# Designing a minibinder for a Dulem virus 264 peptidase

The target is a peptidase from Dulem virus 264.

Target sequence: MDFKQNITEHFKLSEFVTTTFDRDKLRLEFLAENDVLFRKGELDMIYRFGRLAGALEYIRKFCGAPIIILSCYRSSRVNKLVHGSKTSQHRTGSAVDFFCPSMRADDFFSLVKRALEFHNIEYDQLIFYSRRGFVHLGLFRYNIGTSIRRPSRRMIIYK

Starting binder: MKIEKKFLFFQVFEIKVDGQNATLDLILYKDILRVSIVKNNASIPSLVIKIPLSDVDGKPEHEGFDEDIDYKELKEEIKEKIKIFLSKLKKKR

Co-folded model of the target and the binder:
């Protein structure tokens, strides 16, 4: 898999399979965990990265500044290491942690909220980690073969 | 490593559908191009199409969608984005 490919104008596939610990091992774990699904033609994880990248493009355009992704997909190993919930949206590639290096974290979070409202973007959770200075955006888990509609929670959480 | 999925190509375009923001997701895996349209990151796609590369101008196979979307109204934009996507792949991917 070419992790250097751009999936949107400003975001590469590699940015959705990244961590601060052991990026190369995470990519191997991603391929190992998803190889069986990919062989069956079940590409939902790739579609979920697309939805996150699209949302981030709208946020980036609204904010007028670059966005850095800290985390998206987590393997079972990485999720345990960061003490993530067993049901973490990162486990299914449905959440992204990100920040804007060119502005204060609280100013950035205010712009993120406004961007999501302005573009009428559906989301499940939006979390501000004020002490660590980043934003978590969780979308509904995208499943291409389902007609089950999930309610829009649009929960905003301050941590 | 020969186990890598080097035939997986992926592109997302920002588009407009009925004046609203949407994304057009193009995923090529093996010889099947999957096209998905998601309005404002809705919880389900409005349109999903599967197109064999041997038949890019053929009749698409639908996999689930919003019946209110007229595929024919989006056909020109979808074809344009597919052309852009495929032209990037012809540069030796």
């Amino acid at each position: 898999m070419d992790f250097k490919q751009n999936i949107t104008e400003h975001f590469k596939l590699s940015e959705f399979v990244t961590t601060t610990f052991d990026r190369d091992k995470l990519r191997l774990e991603f391929l190992a965990e998803n190889d069986v699904l990919f062989r069956k033609g079940e590409l939902d994880m790739i579609y979920r990265f697309g939805r996150l990248a699209g949302a981030l493009e709208y946020i980036r355009k609204f904010c007028g500044a670059p966005i850095i992704i800290l985390s998206c997909y987590r393997s079972s190993r990485v999720n345990k290491l960061v003490h993530g919930s067993k049901t973490s949206q990162h486990r299914t590639g449905s959440a992204v942690d990100f920040f804007c290096p060119s502005m204060r974290a609280d100013d950035f979070f205010s712009l993120v909220k406004r961007a999501l409202e302005f573009h009428n973007i559906e989301y499940d959770q939006l979390i501000f980690y004020s002490r660590r200075g980043f934003v978590h955006l969780g979308l509904f888990r995208y499943n291409i073969g389902t007609s089950i509609r999930r309610p829009s929670r649009r929960m905003i959480i301050y941590k | 490593m020969k186990i890598e999925k080097k035939f997986l190509f992926f592109q997302v375009f920002e588009i407009k559908v009925d004046g609203q923001n949407a994304t057009l997701d193009l995923i090529l895996y093996k010889d099947i191009l999957r096209v998905s349209i998601v309005k404002n990151n809705a919880s389900i796609p409005s349109l999903v199409i599967k197109i064999p590369l041997s038949d890019v101008d053929g009749k698409p196979e639908h996999e689930g969608f919003d019946e209110d979307i007229d595929y024919k109204e989006l056909k020109e934009e979808i074809k344009e984005k597919i052309k852009i996507f495929l032209s990037k792949l012809k540069k030796k991917r």

All structures and outcomes here come from computation, not from experiment.

## The binder's loops and strands

Does the binder swap A42Y weaken binding?

Prediction: No, binding looks unaffected. This loop position gives up a backbone hydrogen bond to target R51, while the tyrosine packs against and hydrogen-bonds to target R149, perhaps an even trade. The starting design remains the current lead.

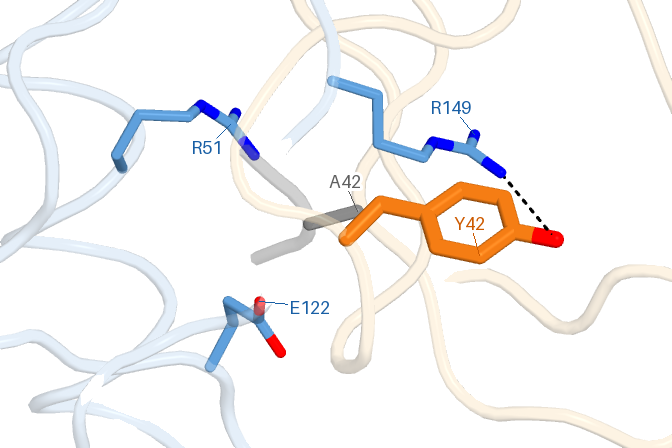
A42Y near target R51, E122 and R149, with the old side chain gray, the new one orange and target residues blue. Only one of the repeated predictions is pictured each time, with dashes for its possible hydrogen bonds; a bond that most other predictions lack is treated as absent in the text.

Would T23L change how the binder holds the target?

Prediction: Yes, it binds more strongly. On the second strand, threonine only grazes target G54 and Y58, whereas leucine rests against both and against R51. The larger nonpolar side chain probably fills space over the glycine. This mutant becomes the current lead.

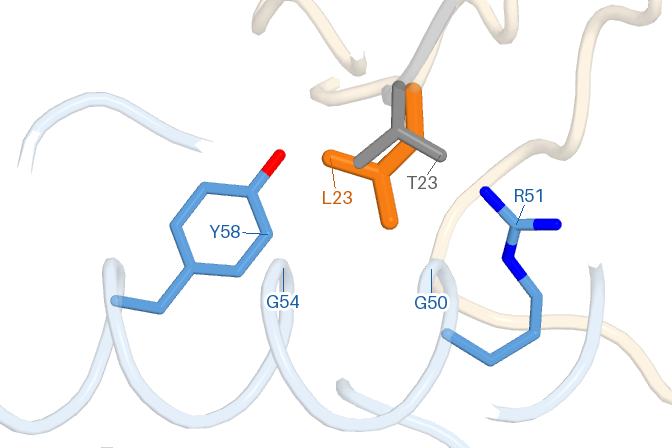
T23L beside target G50, R51, G54 and Y58.

Would the E63R mutant bind better or worse than the current lead?

Prediction: Better. Neither loop residue touches the target steadily, so direct contacts do not explain the gain. Elsewhere, binder L8, I27 and R34 all pick up contact with target L43. The current lead now carries T23L and E63R.

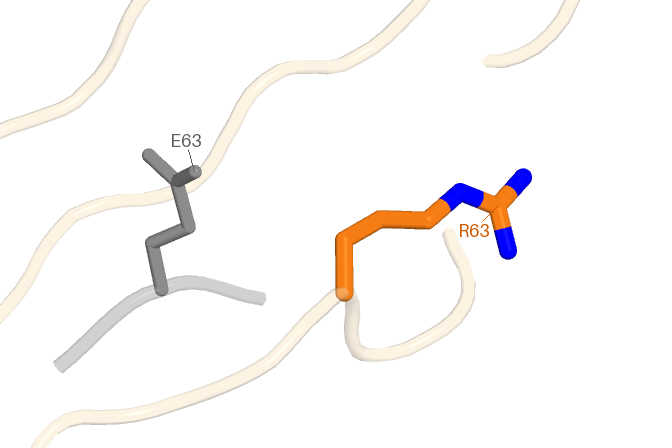
E63R, with the old binder laid onto the new pose and no target residue close enough to draw.

Do F9K, S36F and I44M together damage the interface?

Prediction: Yes, binding likely suffers. Binder F36 gains packing against target Y47 and I144, M44 adds target Y142, and position 9 still only brushes target Q5. However, binder L8 loses target L43 and binder V12 loses target G50. No single swap can be blamed.

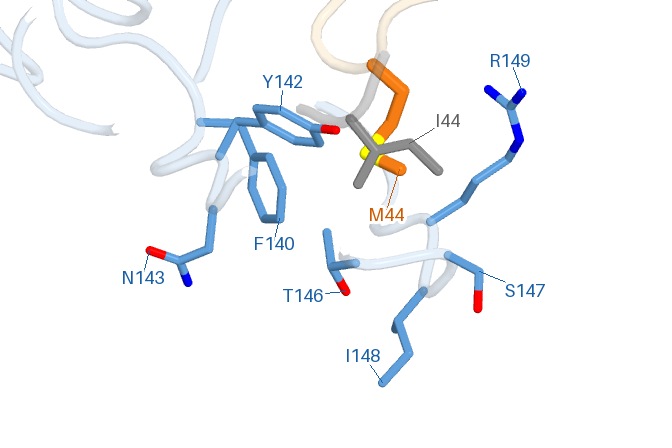
I44M among target F140, Y142, T146, S147 and R149.

## The first strand and its neighbours

Do F9Y, E14D and K92R make the binder stick better?

Prediction: No, they make binding far worse. Binder R92 gains a salt bridge to target D2 and Y9 stays peripheral, but the shorter D14 loses the salt bridge to target K61. Lost reach is a plausible cause, though this mutant does not isolate it.

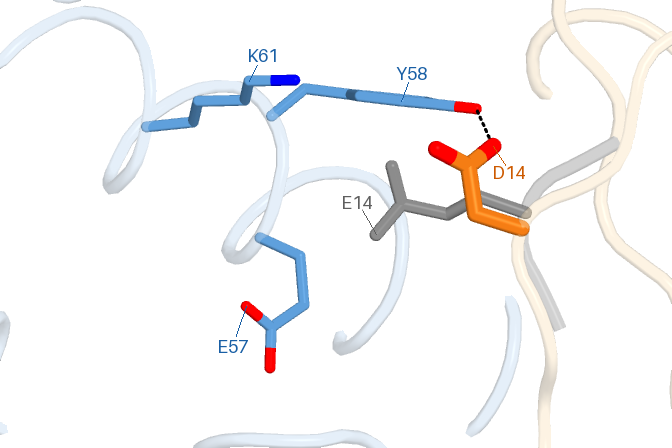
E14D beside target E57, Y58 and K61.

Does F9P give better affinity than the current lead has?

Prediction: No, far poorer affinity. The phenylalanine hardly meets the target, but with proline in its place, neighbouring binder F10 loses its backbone hydrogen bond to target Q5. Proline restricts the backbone and lacks an amide hydrogen, so it probably distorts the first strand.

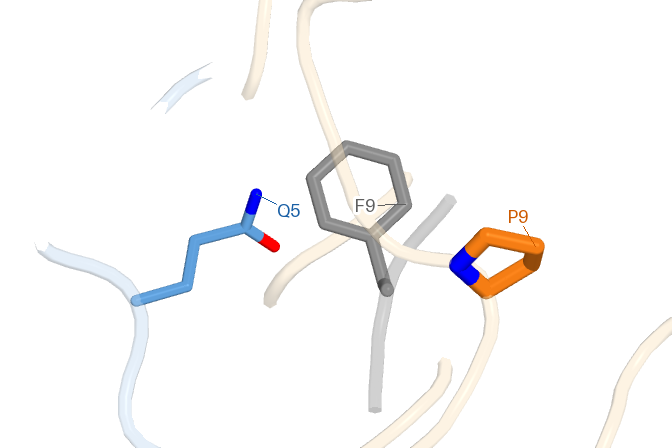
F9P near target Q5.

Does N21D weaken binding?

Prediction: Yes, it does. Aspartate on the second strand still lies against target Y58 and hydrogen-bonds to target H119, so local contacts explain little. Farther along, binder I27 loses target L43, I46 and Y47, suggesting that the added charge changes how the strand sits.

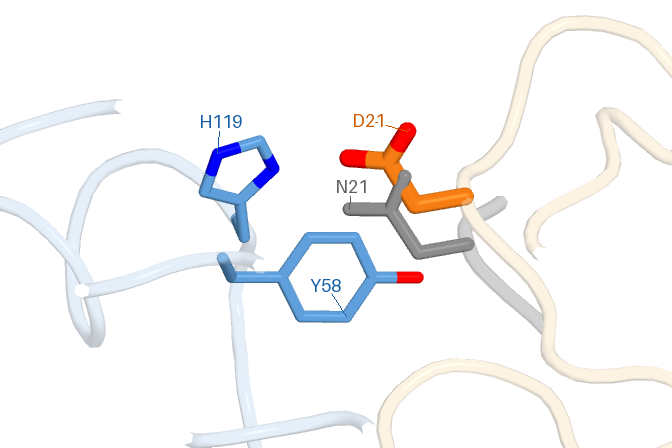
N21D beside target Y58 and H119.

Would the E14V mutant bind any differently from the current lead?

Prediction: Yes, far more weakly. Valine removes a like-charge pairing with target E57 and keeps contact with target Y58, but cannot form the salt bridge to target K61. The mutant containing E14D loses that bridge too, which suggests it outweighs the nearby repulsion.

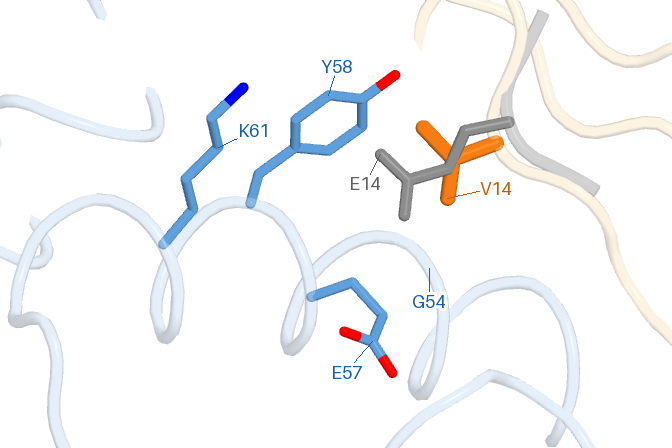
E14V facing target G54, E57, Y58 and K61.

## The sheet face and the adjoining loop

Would the V38Q mutant bind better or worse?

Prediction: Worse than the current lead. Glutamine on the third strand keeps contact with target Y142 and adds a hydrogen bond to target Y47. Meanwhile, binder N21 and N41 lose hydrogen bonds to target H119 and R51, respectively, and binder I27 leaves target L43. These losses may outweigh the gain.

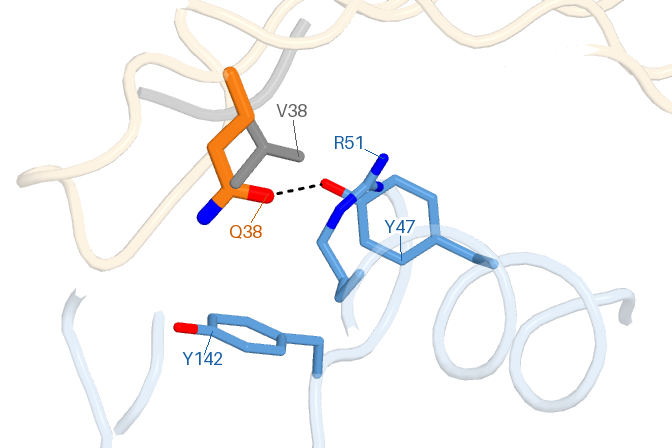
V38Q among target Y47, R51 and Y142.

Do V12T, D25Y and Y29Q harm the interface?

Prediction: Yes, binding likely suffers greatly. Binder T12 keeps the backbone pairing with target I7, and Y25 lies against target Y47 and G50. Binder Q29, however, loses the tyrosine's packing against target F38 and L43. Uncovering that hydrophobic patch may be costly, but the three effects cannot be separated.

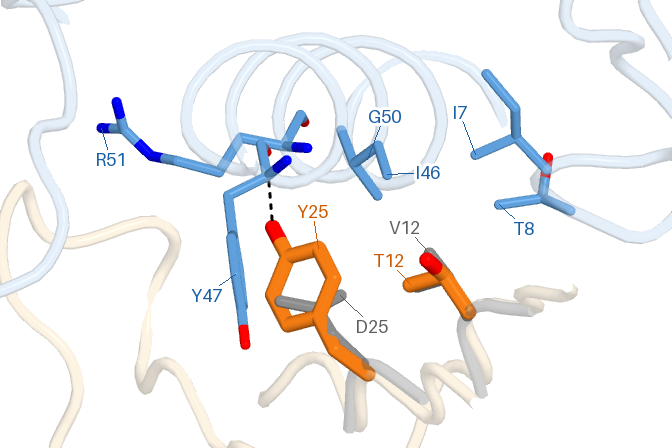
V12T and D25Y with target I7, T8, I46, Y47, G50 and R51.

Do Q11N, A42P and P45I help the binder stick?

Prediction: No, binding is far worse. This mutant cannot be placed reliably on the target, so its contacts are unknown. In the current lead, the backbone of binder A42 bonds to target R51, and binder P45 rests on target Y142 and I144. Adding one proline and removing another may reshape the loop, though Q11N could also contribute.

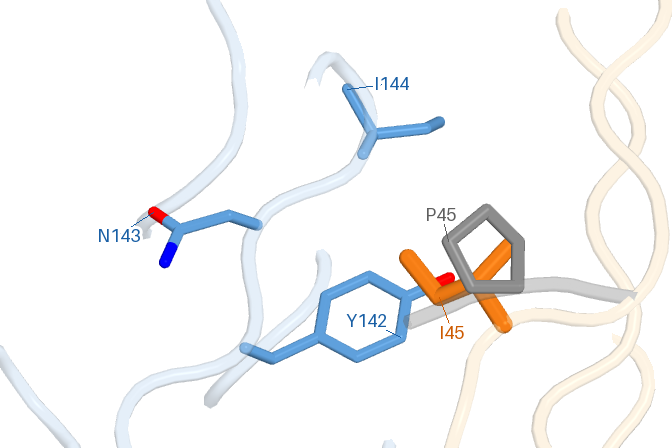
P45I laid onto the earlier design's pose, near target Y142, N143 and I144.

Does N21Q improve affinity over the current lead?

Prediction: No, affinity is poorer. Glutamine still hydrogen-bonds to target H119 but loses asparagine's packing against target Y58. The longer amide may fit less well, and, as with N21D, binder I27 loses target L43.

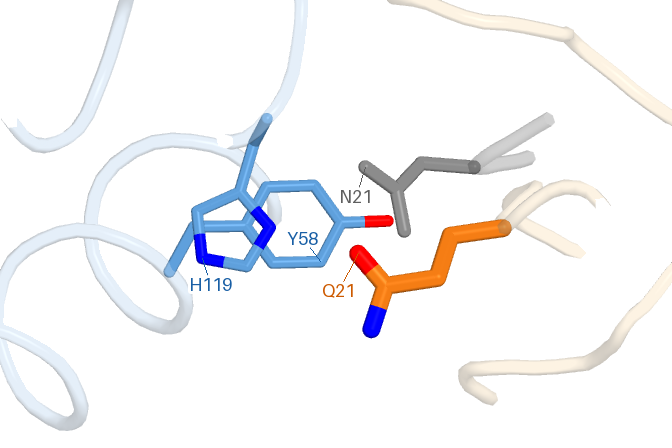
N21Q beside target Y58 and H119.

Does A42S weaken binding?

Prediction: Yes, it does. Like the tolerated tyrosine, serine trades the backbone hydrogen bond to target R51 for a bond to target R149. It lacks the ring's packing against that arginine, which may be why the trade falls short here.

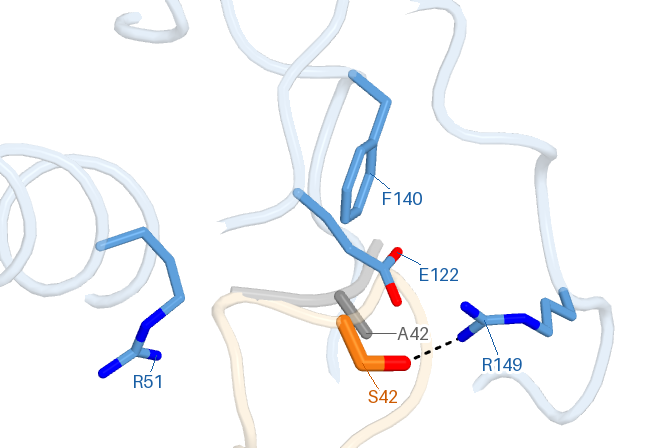
A42S near target R51, E122, F140 and R149.

## The strands facing the target's helix and N-terminal loop

Would I27H make any difference to binding?

Prediction: Yes, the mutant binds far more weakly. Isoleucine nestles against target L43, I46 and Y47. Histidine loses target I46, as does binder L8. A polar ring probably suits this hydrophobic patch poorly.

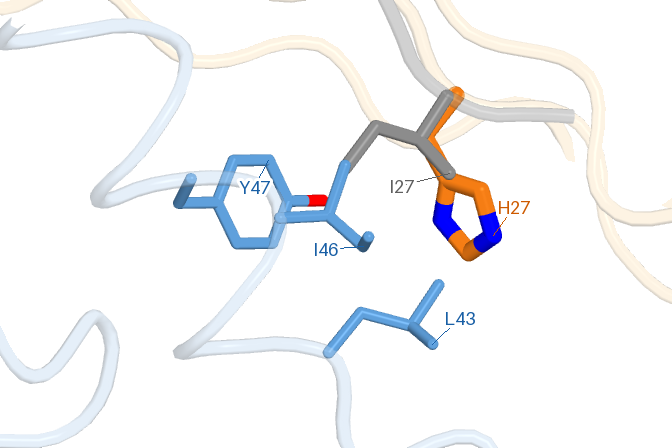
I27H against target L43, I46 and Y47.

Would a mutant with N21F, A22G and V48F bind better or worse?

Prediction: Neither; about the same. Binder F21 keeps target Y58 and exchanges the hydrogen bond to target H119 for packing against I121. Binder G22 makes no steady contact, and F48 meets target I144 just as valine does. Gains and losses may cancel, and the current lead still carries only T23L and E63R.

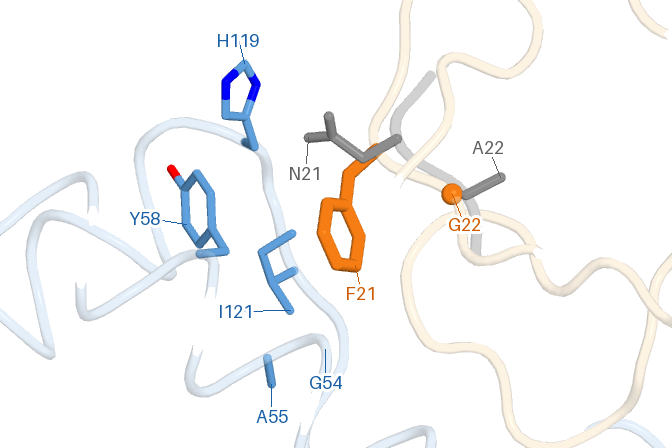
N21F and A22G near target G54, A55, Y58, H119 and I121.

Do F10H, V38Q and N40M damage the interface?

Prediction: No, they likely benefit binding. Binder M40 keeps the backbone pairing with target E122 and adds nonpolar packing against target A55, Y58 and I121. Binder H10 retains target Q5, I7 and I46 but loses G50, while binder Q38 bonds to target Y47 and leans on R51. V38Q alone is unfavorable, so the gain seems to need one or both companions. All three swaps join the current lead.

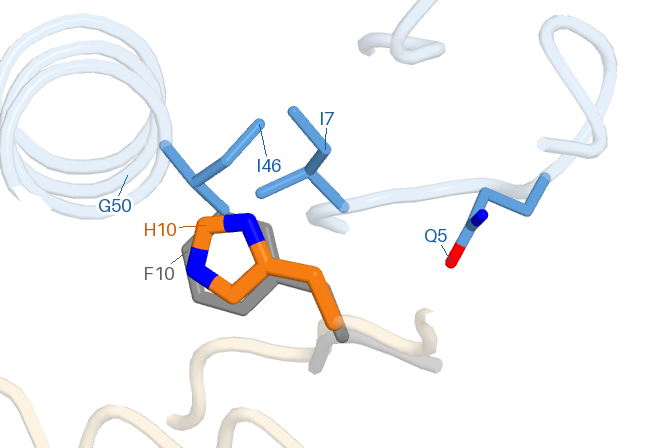
F10H beside target Q5, I7, I46 and G50.

Does Q11L make the binder stick better?

Prediction: No, it makes binding far worse. Glutamine only skims target I7, and leucine has no steady contact. Yet the binder shifts, and its L8 and Q38 lose hydrogen bonds to target Q5 and Y47, respectively. Contacts at position 11 do not explain the shift.

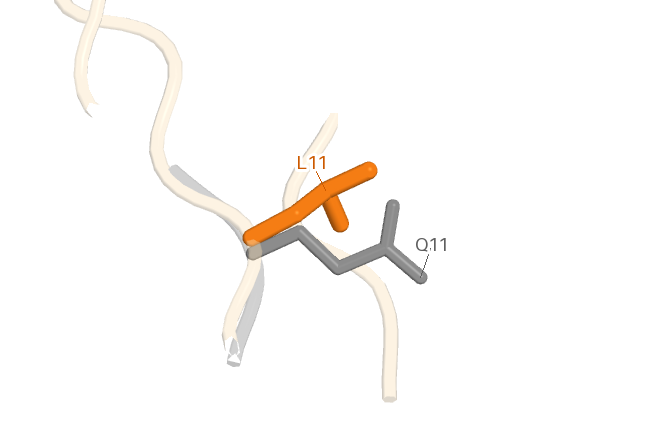
Q11L, with the old binder laid onto the new pose and no target residue close enough to draw.

## The whole interface

The best design carries F10H, T23L, V38Q, N40M and E63R. It is predicted to bind far better than the start, with a confidently modelled interface.

Final binder: MKIEKKFLFHQVFEIKVDGQNALLDLILYKDILRVSIQKMNASIPSLVIKIPLSDVDGKPEHRGFDEDIDYKELKEEIKEKIKIFLSKLKKKR

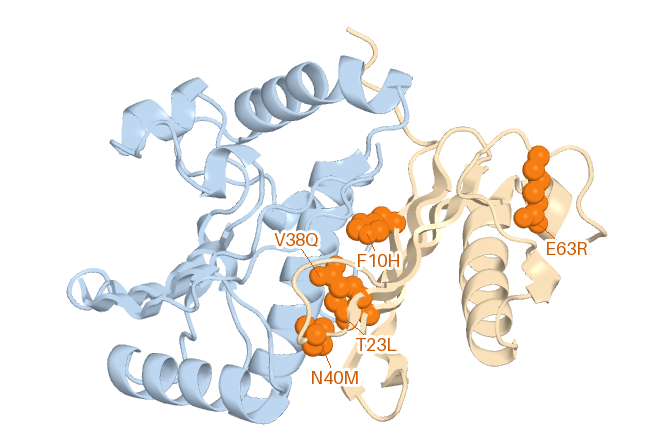
The final complex, with the target pale blue, the binder pale orange and side chains that differ from the start as orange spheres.

The predictions favor a first strand whose backbone bonds to target Q5 and I7 through binder positions 8, 10 and 12, with glutamate at 14 to reach target K61. They favor hydrophobic cover from binder I27 and Y29 over target F38, L43, I46 and Y47, and from leucine at 23 over target G54. Binder H10, Q38 and M40 are supported as a set, and R63 helps for reasons that remain unclear.

On the binder, the predictions argue against proline at 9, leucine at 11, a short side chain at 14, aspartate or glutamine at 21, histidine at 27 and serine at 42. They favor preserving the existing packing and backbone bonds over adding an isolated hydrogen bond at their expense.